Replacing residues in a nanobody against a MIP18 family-like protein

The target is a MIP18 family-like domain-containing protein from Parvarchaeum: MEIKVKEEDVIKGLKQCYDPEIPANIYDLGLVYKIEINGTEVNIVMTLTSPFCPVTDYLVEDIRGKVMDFSGATKVNIDITFDPPWTKDNMTDEARAELGI

The starting binder is a nanobody of 113 residues: QVQLQESGGGLVQAGGSLRLSCAASGNGVILPGMGWYRQAPGKEREFVAAIFLSGSANYADSVKGRFTISRDNAKNTVYLQMNSLKPEDTAVYYCASLGGEYWGQGTQVTVSS

Co-folded model of the target and the binder:
């Protein structure tokens, strides 16, 4: 029996992960640039709200755990980029409304 | 793998408009963020605009108010509506996934005085 990783379950996992400084989940913040699913392996390209985030390793581990838990993925690789850098314009309307901005 | 194909470039007079299209194809890849970059001769490639699956958009200061990025998620196609074009907008325009992993081959936009 083969577990099939679904994009919707990966996204559910990402929505459980929060930025350490902005109280909104990383998907609605517009931090996620690419999701690639290869069988049970998931590759994610994403950015951070700041290049000077001191807890980047903690966030990456939280993302890996949540994506594995929600999607059944057996491996999650995360690549951090700042091209383009994040701005508040990346946020969904839901995230803006939640933050009062 | 993802393949990006641009279209819609051409020659236009200053003050005119063009609409670029970028069709994305491939399996197993979701591109929450896609965008447009441009490169003029002898200059470095620069960011123009990005759009997310949510419809949220981000623009370089040099194009705000003149360019509008949009996407049709059912067609996996991203558009760049370029209005009030200036000679300094002359460049090869590239469609790309954010993060720079996938790039189209580019389409030439030339704005004459």
């Amino acid at each position: 029996m083969e577990i099939k990783v679904k994009e919707e379950d990966v996204i559910k996992g990402l929505k459980q992960c929060y930025d350490p400084e902005i109280p909104a989940n990383i998907y609605d913040l517009g931090l996620v640039y690419k999701i690639e699913i290869n069988g049970t392996e998931v590759n994610i390209v994403m950015t951070l709200t700041s290049p000077f985030c001191p807890v980047t390793d903690y966030l990456v581990e939280d993302i890996r755990g949540k994506v594995m838990d929600f999607s059944g993925a057996t491996k999650v690789n995360i690549d951090i980029t700042f091209d383009p850098p994040w701005t508040k314009d990346n946020m969904t309307d839901e995230a803006r409304a939640e933050l009062g901005i | 793998q993802v393949q990006l194909q641009e279209s819609g470039g051409g020659l236009v007079q200053a003050g005119g408009s063009l609409r670029l299209s970028c069709a994305a194809s491939g399996n197993g890849v979701i591109l929450p963020g896609m965008g447009w970059y441009r490169q003029a001769p002898g200059k470095e490639r620069e960011f123009v605009a990005a759009i997310f699956l949510s419809g949220s958009a981000n623009y370089a200061d040099s194009v705000k108010g003149r360019f509008t990025i949009s996407r049709d998620n059912a067609k996996n196609t991203v558009y760049l509506q370029m209005n009030s074009l200036k000679p300094e907008d002359t460049a090869v325009y590239y469609c790309a996934s954010l993060g720079g992993e996938y790039w189209g081959q580019g389409t030439q936009v030339t704005v004459s005085s």

Nothing here is measured: all structures and binding effects are computational predictions. Numbering runs sequentially along each chain rather than following an antibody scheme.

The site centres on the target strand from Y33 to E36. The binder's first binding loop, CDR1, lies along it, making backbone hydrogen bonds to target Y33, I35 and I37. CDR2 reaches target G30, Y33 and the stretch around N90. In CDR3, L98 rests against target Y33 and P84, G99 hydrogen-bonds to target D83, and E101 forms a salt bridge with target K34. Each design is compared with the baseline, the best binder so far.

A first pass, with G to I at position 99, predicts weaker binding. The glycine's backbone bonds to that of target D83, while the isoleucine version cannot be placed reliably. A side chain may obstruct this close approach.

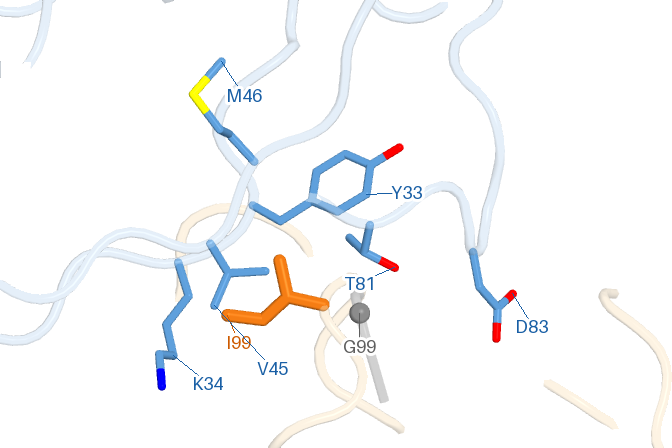
G to I at position 99, overlaid on the earlier pose near target Y33, K34 and D83, with the old residue gray, the new one orange and target residues blue. Dashes in these pictures mark polar contacts in a single prediction; the text goes by what most predictions agree on, which may be fewer bonds.

G to V at position 33 is predicted to be detrimental relative to the baseline. This CDR1 glycine pairs with the backbone of target Y33, and with valine no dependable complex emerges. The pairing may leave little room for bulk.

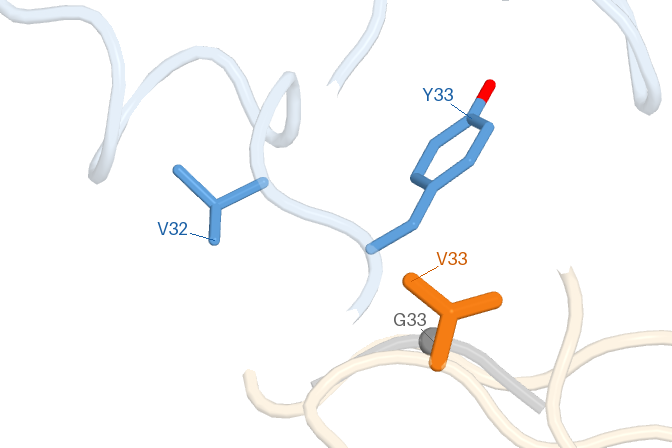
G to V at position 33, beside target V32 and Y33.

When G to D at position 28 is modelled, the complex is destabilized. The glycine, also in CDR1, makes a backbone hydrogen bond with target I37. The new binding arrangement is uncertain, so either added charge or reduced flexibility could be responsible.

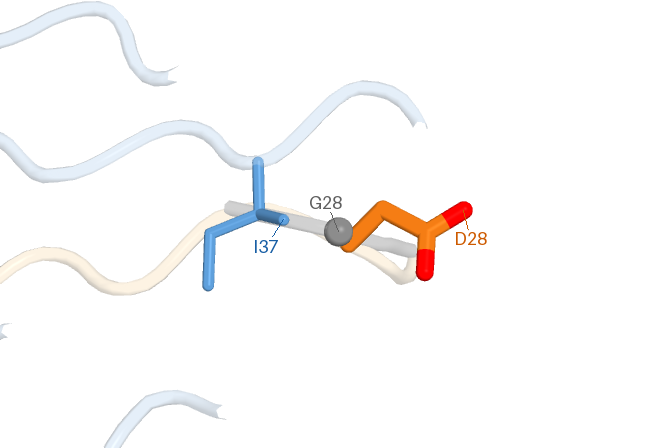
G to D at position 28, beside target I37.

The next design tries L to A at position 98, and predicted binding drops. Leucine lies against the rings of target Y33 and P84. The alanine version has no trustworthy placement, but a methyl group is probably too short to cover that surface.

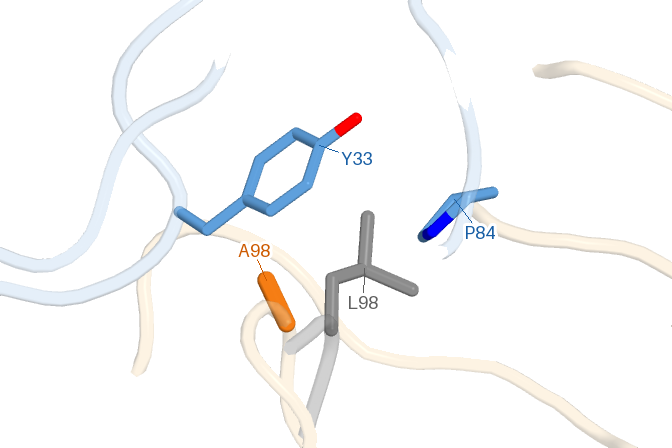
L to A at position 98, overlaid on the earlier pose with target Y33 and P84.

Under L to K at position 53, predicted affinity goes up. This CDR2 leucine only grazes target Y27, whereas lysine forms a salt bridge with E7 on a target helix. The charge pair apparently outweighs the packing lost between binder P32 and target I35, and between binder N58 and target D89. K53 joins the baseline.

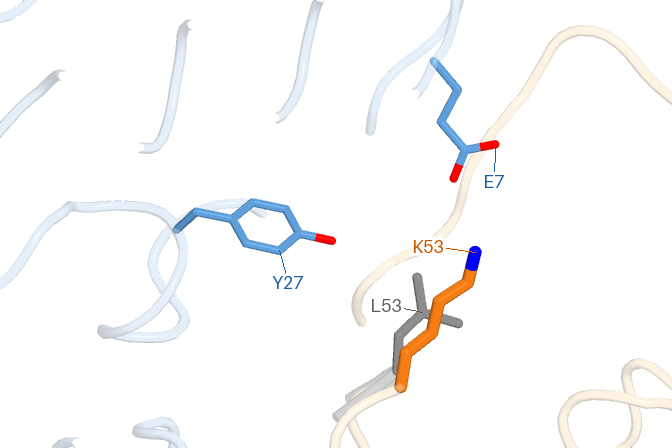
L to K at position 53, with target E7 and Y27.

A look at L to N at position 31 predicts much weaker binding. The CDR1 leucine packs against target K34, and with asparagine the binder finds no convincing position. Lysine has a long hydrocarbon stem, which plausibly suits leucine better than a short, polar amide.

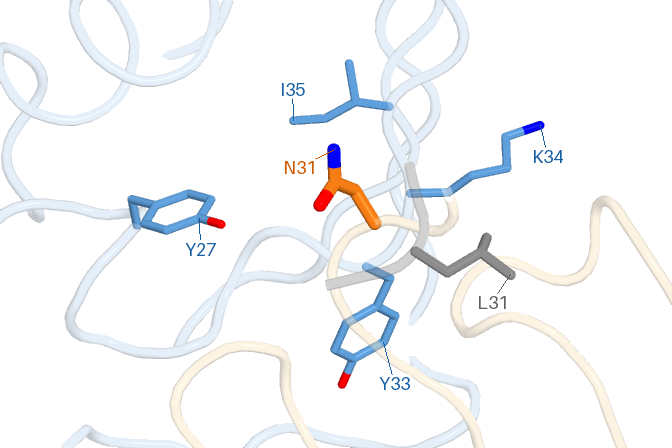
L to N at position 31, overlaid on the earlier pose near target Y33, K34 and I35.

P to I at position 32 is expected to be strongly beneficial. Both residues touch target Y27, V32 and Y33, but isoleucine trades contact with target K34 for I35 and adds a backbone hydrogen bond to Y33. Binder G33 also regains its bond to Y33, while binder Y102 loses one to target E36. Proline lacks a backbone NH and restricts the chain's shape, so replacing it probably lets CDR1 pair better with the strand. I32 is carried forward with K53.

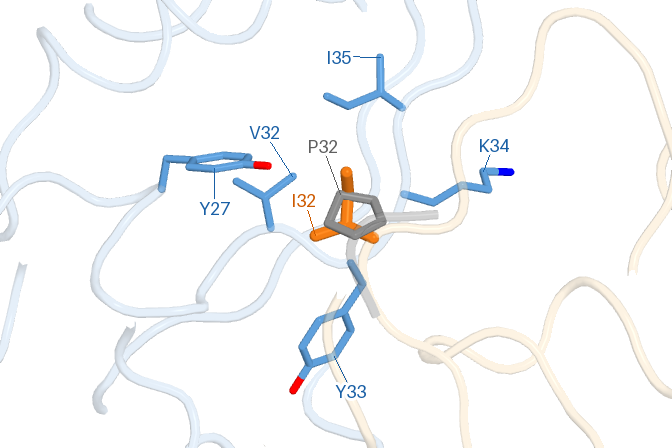
P to I at position 32, with target Y27 and V32 to I35.

With A to S at position 57, the modelled complex is about as stable as before. Either residue at this CDR2 position merely brushes target D89, and the hydroxyl gains no evident partner. The baseline keeps alanine.

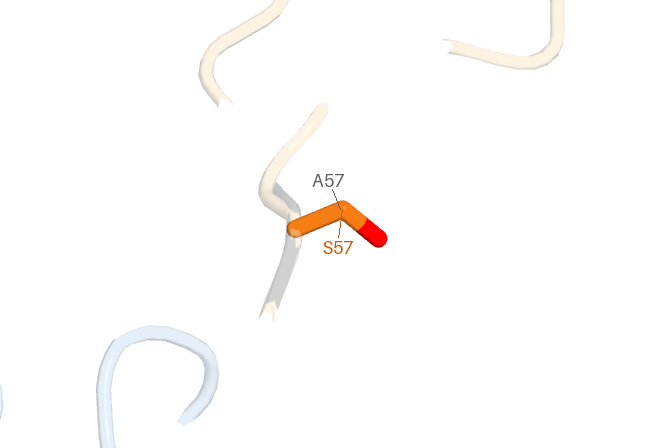
A to S at position 57, with no target residue close enough to draw.

Trying I to L at position 32 lowers predicted binding. Leucine keeps the same packing partners and the backbone bond to target Y33, but binder I30 loses contact with target I37. Isoleucine branches next to the backbone and favors extended chains, which may hold the loop better.

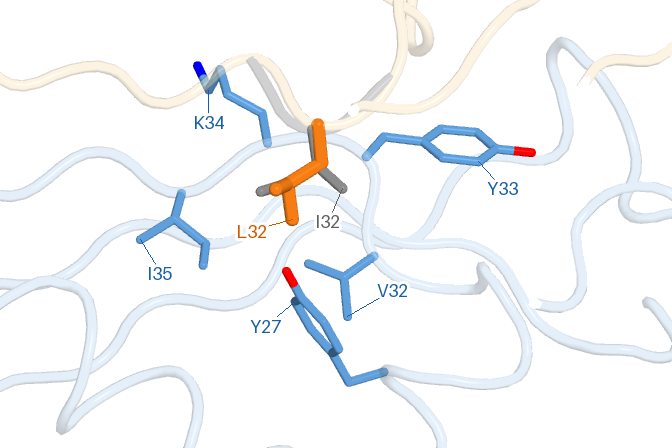
I to L at position 32, with target Y27 and V32 to I35.

Under G to L at position 33, computed affinity goes down. The backbone bond survives and leucine adds packing against target Y33 and P84, yet binder I32 loses touch with target Y27. As with valine, bulk here seems to disturb the fit of the loop.

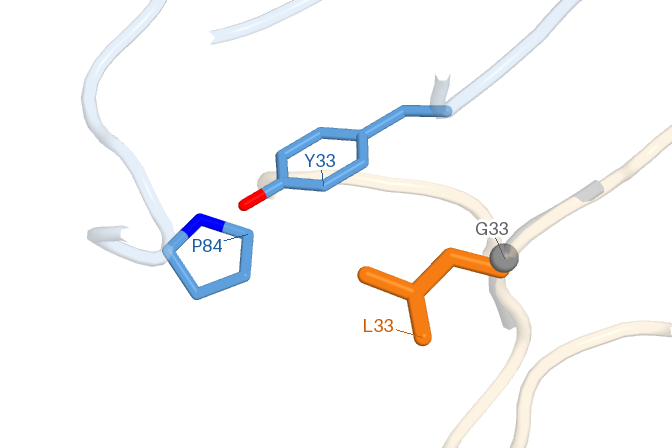
G to L at position 33, with target Y33 and P84.

Modelling I to F at position 32 suggests that it hurts binding greatly. The ring keeps isoleucine's contacts and also reaches target I11 and K34, while binder F52 comes away from target G30. It may be too large for the space, a reminder that touching more residues need not mean fitting better.

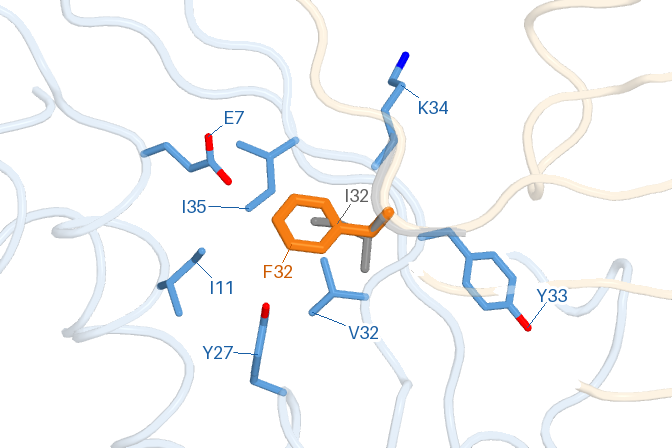
I to F at position 32, among target I11, Y27 and V32 to I35.

V to H at position 29 is predicted to be beneficial relative to the baseline. The CDR1 valine packs against target K34 and E36, whereas histidine makes only glancing contact with target E7. These contacts do not explain the gain. H29 enters the baseline alongside I32 and K53.

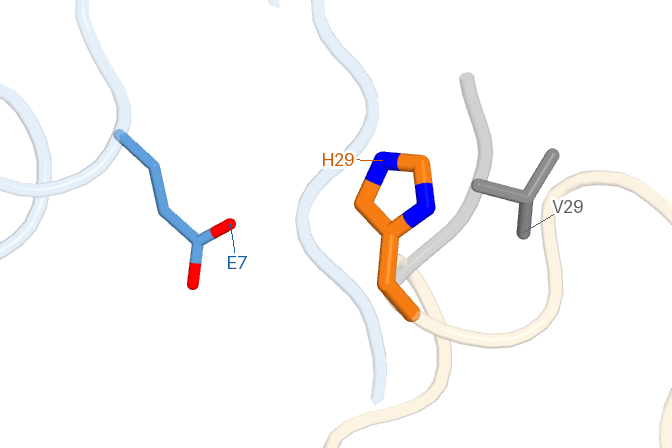
V to H at position 29 near target E7, with the old binder overlaid on the new pose.

When G to L at position 99 is modelled, the complex is severely destabilized. Glycine's backbone bond to target D83 gives way to an unresolved arrangement. Leucine branches farther out than isoleucine, but apparently finds no room either.

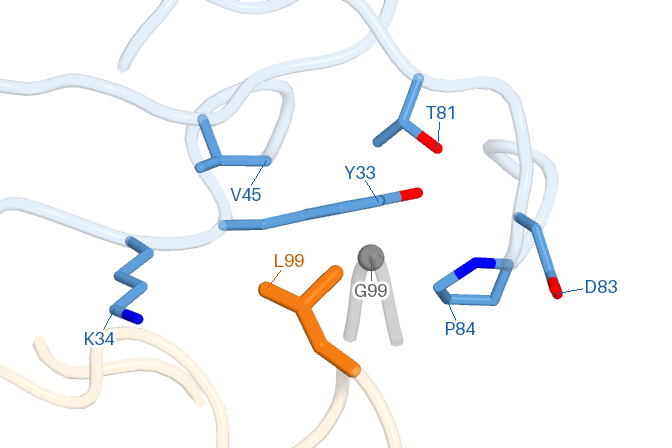
G to L at position 99, near target Y33, V45, T81 and D83.

Another design tries G to R at position 99, and predicted binding falls sharply. Arginine could in principle pair with the acidic side chain of target D83, but no reliable complex appears. Hydrophobic and charged replacements both lose here, suggesting that the backbone contact depends on glycine's size or flexibility.

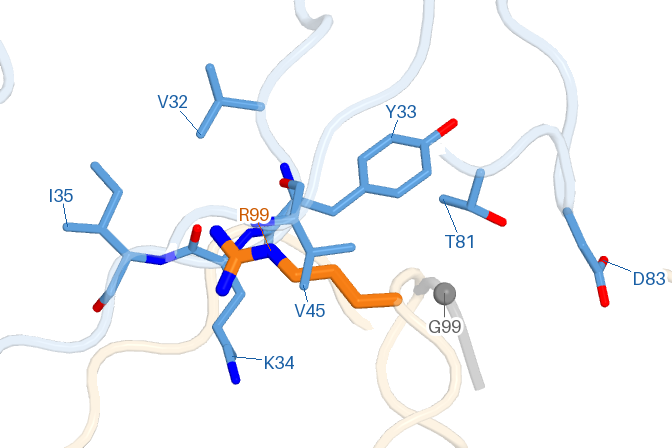
G to R at position 99, overlaid on the earlier pose near target K34, T81 and D83.

Under L to W at position 98, expected affinity goes far down. Leucine sits against target Y33 and P84, while the tryptophan version cannot be positioned with confidence. Taken with the alanine result, this suggests a space suited to a medium-sized side chain.

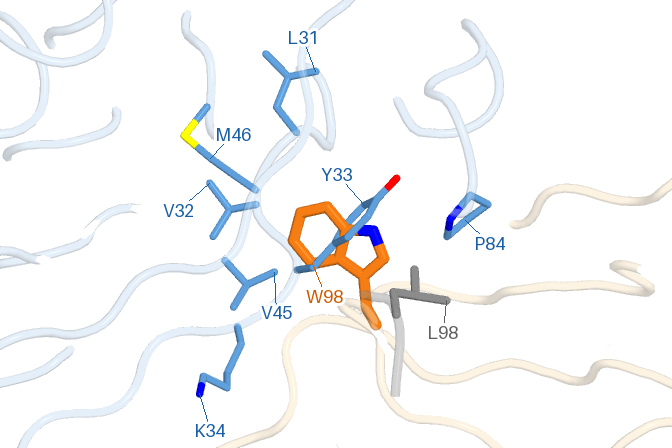
L to W at position 98, overlaid on the earlier pose near target Y33, V45 and P84.

A pass with A to T at position 57 predicts much weaker binding. Threonine, like alanine and serine, hardly meets target D89, so the contacts leave this large loss unexplained.

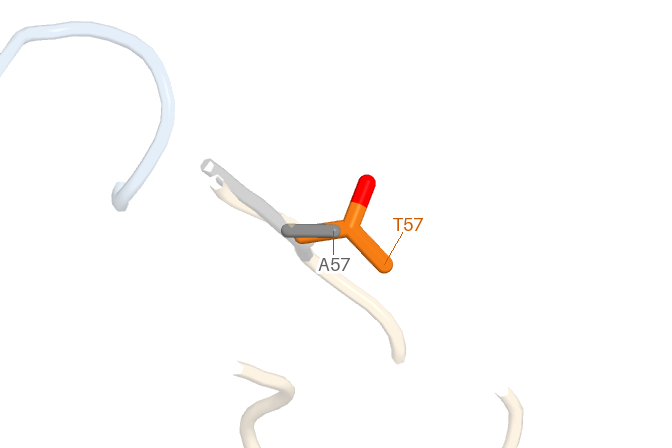
A to T at position 57, with no target residue near enough to show.

The best design combines V to H at position 29, P to I at position 32 and L to K at position 53. It is predicted to bind far better than the start, with a confidently modelled interface.

Its sequence is: QVQLQESGGGLVQAGGSLRLSCAASGNGHILIGMGWYRQAPGKEREFVAAIFKSGSANYADSVKGRFTISRDNAKNTVYLQMNSLKPEDTAVYYCASLGGEYWGQGTQVTVSS

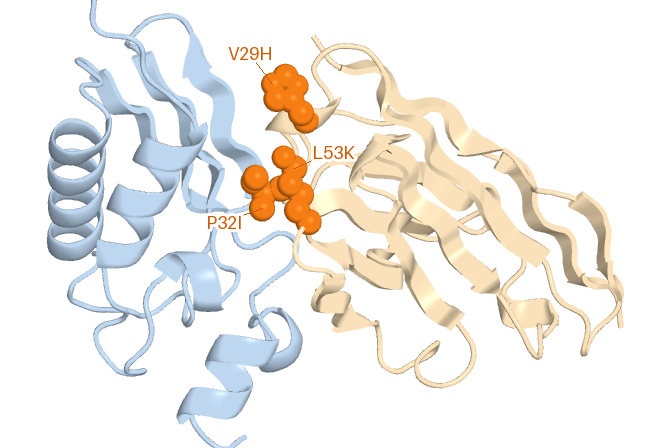
The final complex, with the target pale blue, the binder pale orange and side chains that differ from the start as orange spheres.

Against this target, the predictions favor a CDR1 that pairs its backbone with the target strand, through binder I30 to target I35 and binder I32 and G33 to target Y33. They favor aliphatic side chains of matching size: leucine at binder position 31 against target K34, isoleucine at 32 along the strand, and leucine at 98 against target Y33 and P84. Lysine at binder position 53 complements target E7, and histidine is preferred to valine at 29 for unclear reasons. Binder Y37, F47, F52, S56, N58 and E101 complete the modelled interface, though their replacement is untested.

The predictions argue for keeping glycine at binder positions 28, 33 and 99, and alanine or serine rather than threonine at 57. They disfavor asparagine at 31, proline or leucine at 32, shortening 98 to alanine, and especially large aromatic rings at 32 or 98.